Designing a minibinder against a DUF167 protein

The starting design is a helical minibinder of 81 residues, modelled with its first and third helices against a DUF167 domain-containing protein from Pirellulaceae.

Target sequence: MIEVAVHAKPGASKNVVGGTHDGRLQVRVTAPADKGKANAAIRKVLGKALSIPPSSIELISGATSRQKRFAIDADAQTADRIQNELQRLMTSG

Starting binder: SLKKELEKMMDEIAEAISEVLEKKDLKSLKKLKKKIEKFEKKVKKADKSGELSDKFIKQAKRFLKMKKKRYEQLVEDHKAQ

The two are predicted to dock like this:
Amino acid sequence: MIEVAVHAKPGASKNVVGGTHDGRLQVRVTAPADKGKANAAIRKVLGKALSIPPSSIELISGATSRQKRFAIDADAQTADRIQNELQRLMTSG
Amino acid sequence: SLKKELEKMMDEIAEAISEVLEKKDLKSLKKLKKKIEKFEKKVKKADKSGELSDKFIKQAKRFLKMKKKRYEQLVEDHKAQ
Repeated sequence: MIEVAVHAKPGASKNVVGGTHDGRLQVRVTAPADKGKANAAIRKVLGKALSIPPSSIELISGATSRQKRFAIDADAQTADRIQNELQRLMTSG
Repeated sequence: SLKKELEKMMDEIAEAISEVLEKKDLKSLKKLKKKIEKFEKKVKKADKSGELSDKFIKQAKRFLKMKKKRYEQLVEDHKAQ
């Protein structure tokens, strides 16, 4: 299981995953700050960026905060790929 | 398709967990429990039908087990409020 700390920016002009804000992976979503909509959108864009199903991504903290943590369930081989992609995304900003 | 239907139910469970964390109320917990129960029944039916790969069914069963455990944690969290 992988945990990823996210800095969320809802209401953005486009969906973007990449860069770092205060040590957190930056995730911009077009969905409004309306609590349920932003969280669902983040799981979808993060899933697309990591090439994994959104259902394997679960919010674990920060439901009403821009500082969120997600758990990612993956087997060992997929976990290595995801860890590498997360590192790449965090440095791309 | 049956696979896509199960995948949608898994996504709905993940969203229902987020709602429990947001609202921290009994209504969202009951909704989550209901979705897990529906998913469990669908997985059992799909397993018996033989339409889906053994790998996918094993993954769905693991997801179900993890989310049942997560639900129990969320119930305990609610009791501590």

On the binder's first helix, Asp11 and Glu15 form salt bridges with the target's Arg43, while Ile17, Ser18 and Leu21 lie along a target strand made up of Glu58, Leu59 and Ile60. On the third helix, Lys67 and Arg70 pair with the target's Glu58, Arg62 pairs with its Asp73, and Phe63 rests on its Ser55.

All structures and outcomes here come from computation, not from the bench. Mutations are always in the binder, and each variant is built on and compared with the reference, the best design so far.

1. Does A14R improve or worsen binding to the target? It is predicted to worsen it greatly. The binder's Ala14 only grazes the target's Arg43, Ser55 and Ile57, and with arginine there no reliable pose emerges. A long, positive side chain is probably unwelcome so close to Arg43.

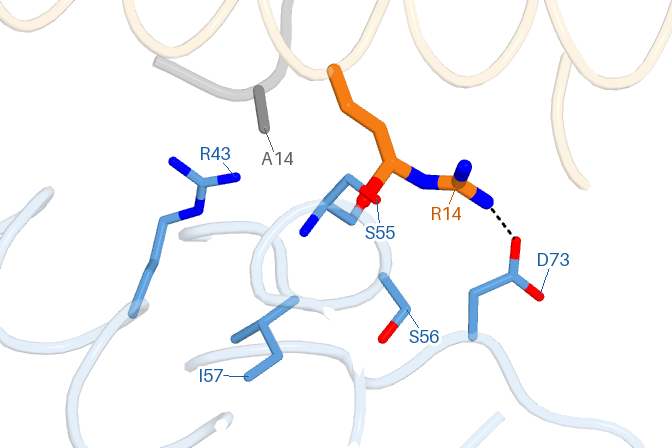
A14R beside the target's Arg43, Ser55 and Ile57, with the old side chain in gray, the new one in orange and target residues in blue. Each close-up shows one of several predicted models, with close polar atoms joined by dashes; the text follows the consensus of the predictions, so the two can differ.

2. What happens to binding with I17K/E22D/K67E? Predicted binding drops sharply, and the binder's placement becomes uncertain. In the reference, Ile17 lies against the target's Glu58, Glu22 touches its Lys35 and hydrogen-bonds to its Gly36 backbone, and Lys67 pairs with Glu58. Turning that last attraction into repulsion is a plausible cause, though the three mutations cannot be separated.

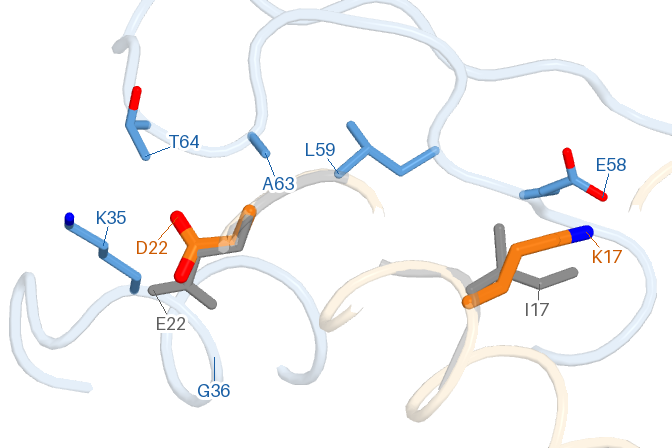
I17K and E22D, overlaid on the reference pose, near the target's Lys35, Gly36 and Glu58.

3. Does E7D/S18D/R62H leave binding intact? Yes, and the prediction improves. Asp18 keeps serine's contact with the target's Leu59 and adds a salt bridge to its Arg43, which now also rests against the binder's Ala14. His62 hydrogen-bonds to the target's Asp73 in place of a salt bridge, and position 7 stays out of contact. The binder's Asp11 and Glu15 lose their bridges to Arg43, and Glu22 loses its backbone hydrogen bond. Asp18 may simply be a better-placed partner for Arg43. All three mutations pass into the new reference.

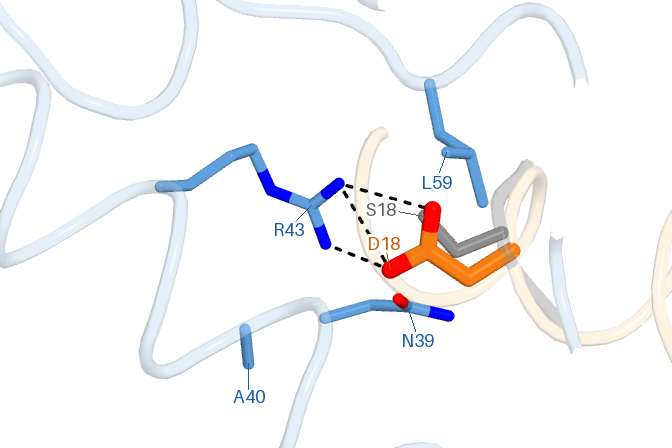
S18D among the target's Asn39, Ala40, Arg43 and Leu59.

4. Is E15T better or worse for binding? Neither; it looks neutral in the model. The binder's Glu15 now merely brushes the target's Ala40 and Arg43, and threonine brushes only Arg43, so little seems to be at stake. The reference keeps Glu15.

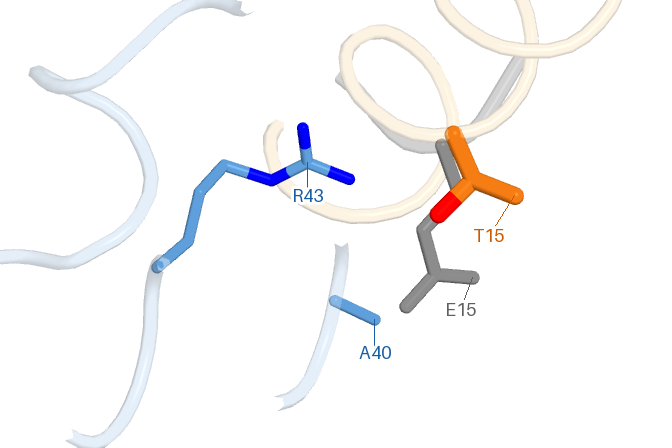
E15T next to the target's Ala40 and Arg43.

5. How does binding respond to D18E? It is expected to decrease. Glutamate preserves the salt bridge to the target's Arg43 and the contact with its Leu59, and also reaches its Asn39, but the binder's Ala14 no longer sits against Arg43. The extra methylene may hold the arginine in a less favorable position, which suggests that length matters here as well as charge.

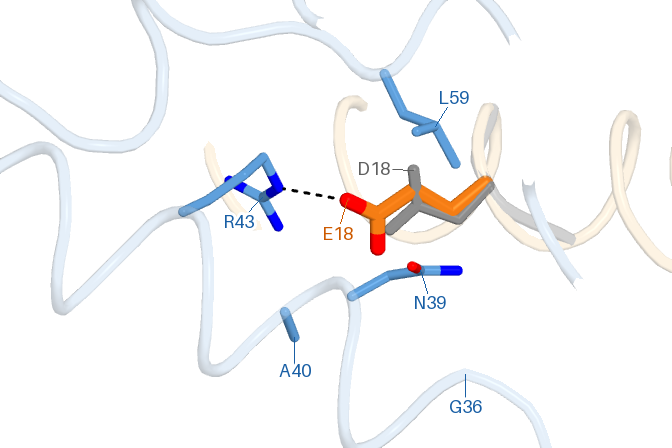
D18E with the target's Asn39, Arg43 and Leu59.

6. Is binding preserved with A14V/E15P? No, it is heavily impaired in the prediction. Val14 touches the target's Ser55 as well as Arg43, but Pro15 makes no lasting contact, and the binder's Leu21 comes away from the target's Ile60. Proline lacks the backbone NH that a helix uses, and valine, branched near the backbone, is also a weak helix former. Together they may distort the first helix.

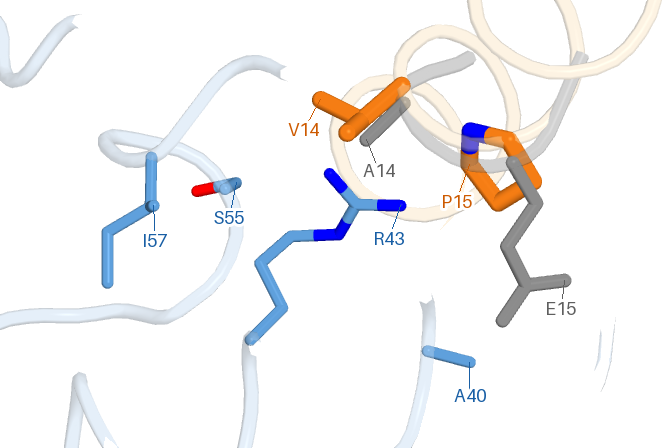
A14V and E15P facing the target's Ala40, Arg43 and Ser55.

7. Does A14S/L21V/R70N help or hurt? It hurts badly by prediction, leaving no dependable pose. In the reference, Ala14 meets the target's Arg43, Leu21 covers its Leu59 and Ile60, and Arg70 bridges to its Glu58. Valine has less reach than leucine, asparagine has no charge and serine is more polar than alanine, so any of these contacts could suffer.

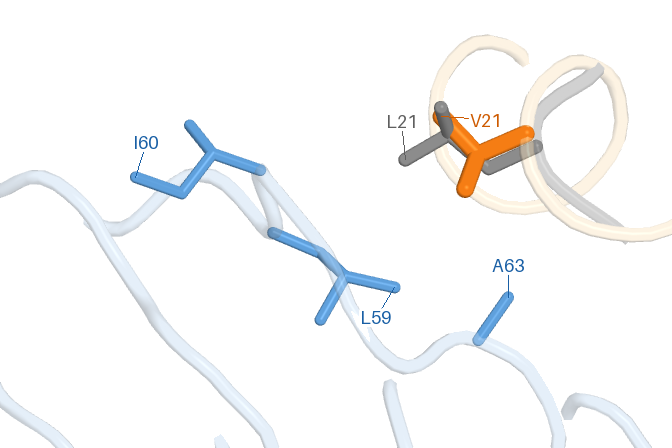
L21V, overlaid on the reference pose, by the target's Leu59, Ile60 and Ala63.

8. What does I17K/D18N/R70K do to binding? Computed binding falls steeply, with no settled position for the binder. Asparagine lacks the charge with which Asp18 pairs to the target's Arg43, and Lys17 replaces a hydrophobic side chain lying against the target's Glu58. Both look more disruptive than Lys70, which keeps a positive charge for Glu58, but none is tested alone.

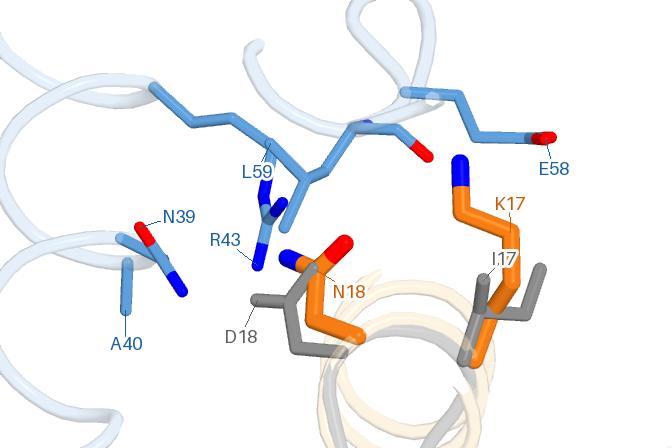
D18N and I17K, overlaid on the reference pose, near the target's Arg43, Glu58 and Leu59.

9. Does binding hold up under A14M/E15P/R70K? Yes, it is essentially untouched in the model. Met14 extends from the target's Arg43 to its Ser55 and Glu58, Lys70 retains the salt bridge to Glu58, and Pro15 again has no lasting contact. Proline is therefore tolerable in this combination, perhaps because methionine fits better than valine and offsets its cost. The reference is unchanged.

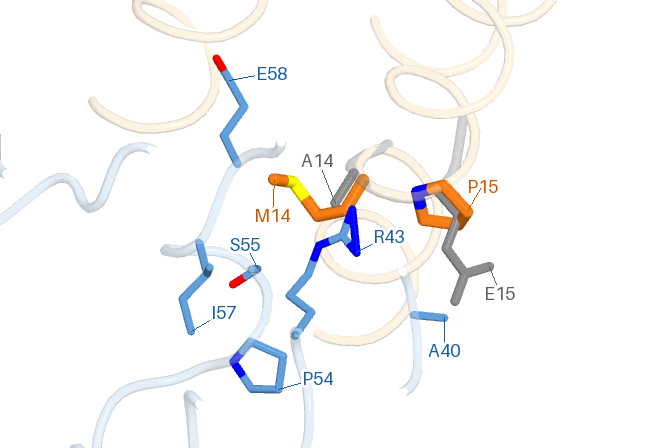
A14M and E15P with the target's Ala40, Arg43, Ser55 and Glu58.

10. Does E22A/Q59H strengthen or weaken binding? It is predicted to strengthen it. Ala22 only skims the target's Ala63 and Thr64, where glutamate leaned on Thr64. The binder's His59 hydrogen-bonds to the target's Ser55, whereas glutamine had no steady partner. The binder's Met10 also reaches Ser55, Asp18 reaches the target's Asn39, and Arg70 hydrogen-bonds to the backbone of the target's Leu59, although Ile17 leaves Glu58. The gain may come from the histidine or from this wider resettling. Both mutations join the reference.

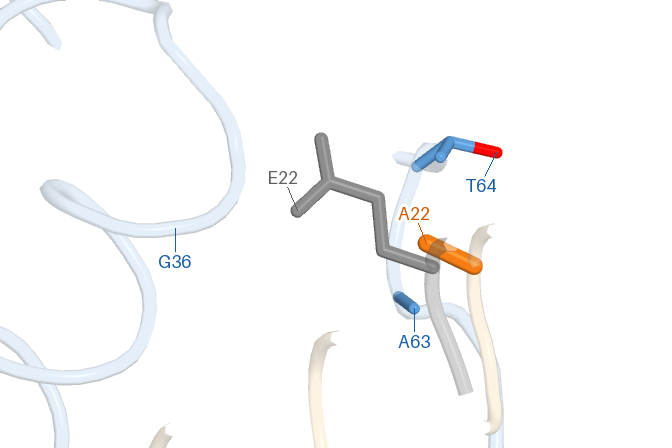
E22A near the target's Gly36, Ala63 and Thr64.

11. What becomes of binding with E15M/D18S? It declines steeply in the prediction, and the pose becomes unreliable. In the reference, Glu15 rests on the target's Ala40, while Asp18 touches its Asn39 and Leu59 and pairs with its Arg43. The starting design managed with Ser18, but there Glu15 helped bind Arg43. Removing both acids probably leaves that arginine poorly matched.

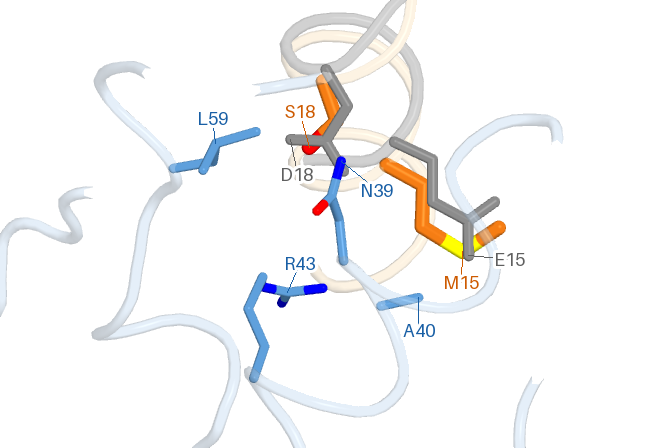
D18S and E15M beside the target's Asn39, Ala40, Arg43 and Leu59.

12. Does D18H leave binding intact? No, predicted binding suffers severely, and no convincing pose is found. Histidine is bulkier than aspartate and offers the target's Arg43 no negative charge. Along with the glutamate result, this single mutation suggests that the space by the target's Asn39 and Leu59 suits a short acid.

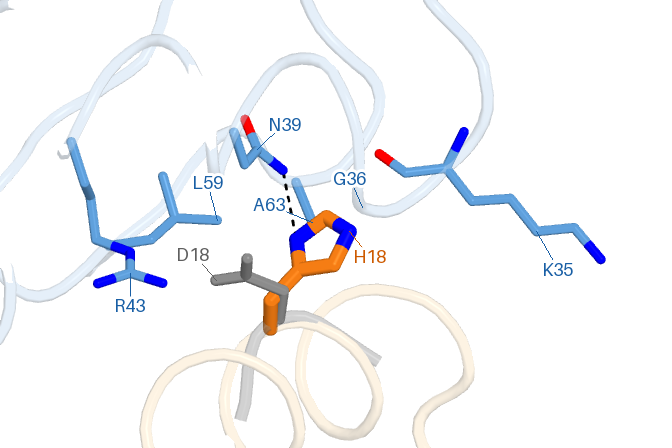
D18H among the target's Asn39, Arg43 and Leu59.

13. Does A22G/H62F improve or worsen binding? It worsens it greatly, according to the model. Gly22 skims the target's Ala63 and Thr64 just as alanine does. Phe62 lies against the target's Asp73 but cannot make histidine's hydrogen bond, and the binder's Arg70 loses its bond to the target backbone. A nonpolar ring beside a carboxylate could be costly, as could a flexible glycine in the helix.

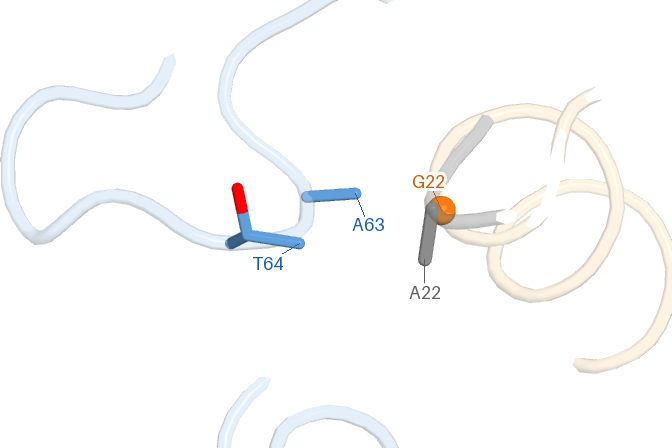
A22G next to the target's Ala63 and Thr64.

14. What happens to binding with A14L? Predicted binding rises sharply. Where alanine rests only on the target's Arg43, leucine spans Arg43, Ser55 and Glu58. The binder's Ile17 regains Glu58, while Arg70 gives up its backbone hydrogen bond, which thus seems dispensable. Leucine probably fills a gap, lying against the nonpolar parts of these polar residues. It reaches the same residues as methionine, suits a helix better than valine and avoids arginine's charge. This variant becomes the reference.

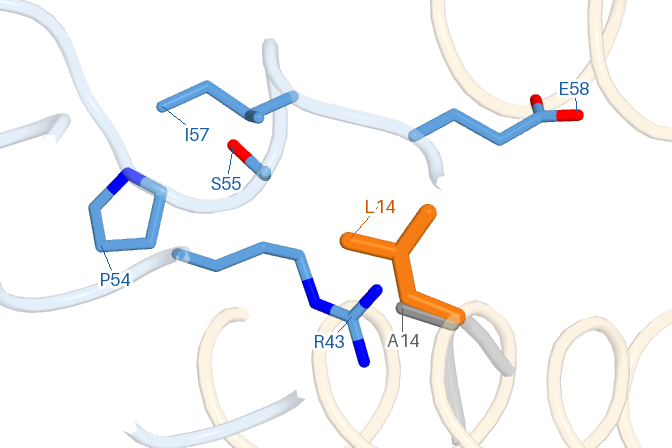
A14L with the target's Arg43, Ser55 and Glu58.

15. Is binding retained with K69A/D77E? Yes, the computed result is much the same. Both positions are on the binder's third helix, and neither holds a contact with the target before or after. The mutations are not kept.

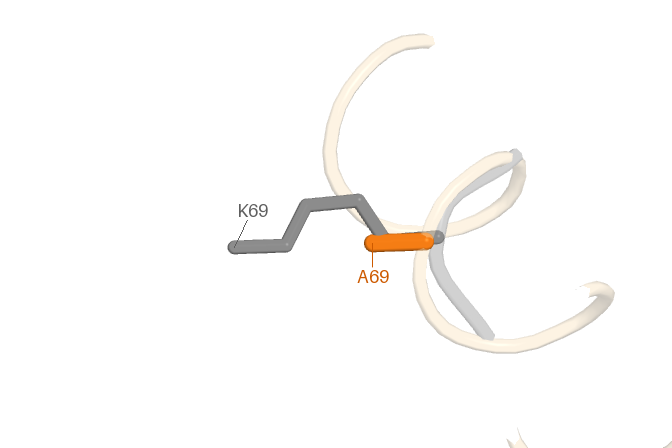
K69A, with no target residue close enough to be drawn.

16. Is L14D/H62G/A80S better or worse for binding? Far worse in the prediction, with no trustworthy pose. Asp14 replaces leucine's nonpolar surface with a charge that could attract the target's Arg43 but also lies near its Glu58. Gly62 has no side chain to bond to the target's Asp73. These seem likelier causes than the change at Ala80, which is away from the interface.

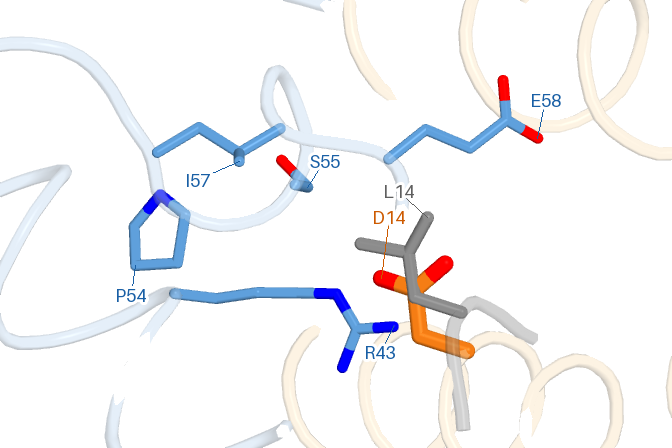
L14D facing the target's Arg43, Ser55 and Glu58.

17. How does D11L/K67N/R70E affect binding? Binding is expected to fall a long way, and the model cannot place the binder with confidence. Asp11 only grazes the target's Pro54, but Lys67 and Arg70 both form salt bridges with its Glu58. Neutralizing one and reversing the other probably turns an attractive patch into a repulsive one.

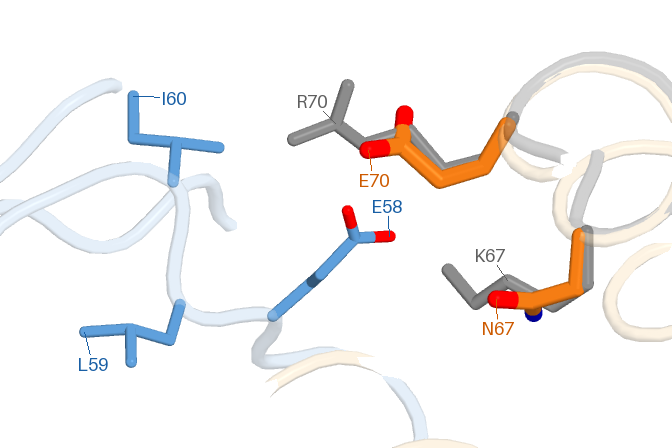
R70E and K67N, overlaid on the reference pose, near the target's Glu58, Leu59 and Ile60.

The best design overall is variant 14, which carries E7D/A14L/S18D/E22A/Q59H/R62H. It has a confidently modelled interface and is predicted to bind far better than the starting design.

Final binder: SLKKELDKMMDEILEAIDEVLAKKDLKSLKKLKKKIEKFEKKVKKADKSGELSDKFIKHAKHFLKMKKKRYEQLVEDHKAQ

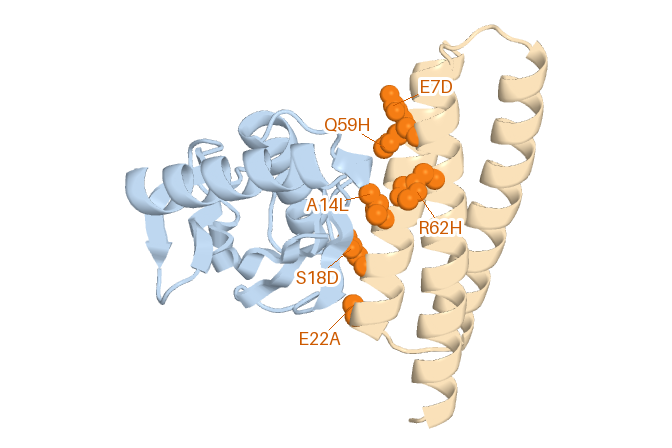
The final complex, with the target in pale blue, the binder in pale orange and side chains that differ from the start as orange spheres.

So what does this target want from a binder? On the first helix, the predictions favor leucine at position 14, spanning the target's Arg43, Ser55 and Glu58, and aspartate at position 18, pairing with Arg43. These two choices have the support of single mutations. The hydrophobic Ile17 and Leu21 complete the cover over the target's strand from Glu58 to Ile60.

On the third helix, the predictions favor positive side chains at positions 67 and 70 for the target's Glu58, and hydrogen-bonding histidines at 59 and 62 for its Ser55 and Asp73, though this evidence comes from combined mutations. The binder's Met10 and Phe63 add nonpolar contact with Ser55. Binder positions 15, 69 and 77 appear more forgiving.

The predictions argue against a charge at binder position 14, a longer or uncharged residue at 18, lysine at 17, acids facing the target's Glu58, and the loss of a hydrogen-bond donor beside its Asp73.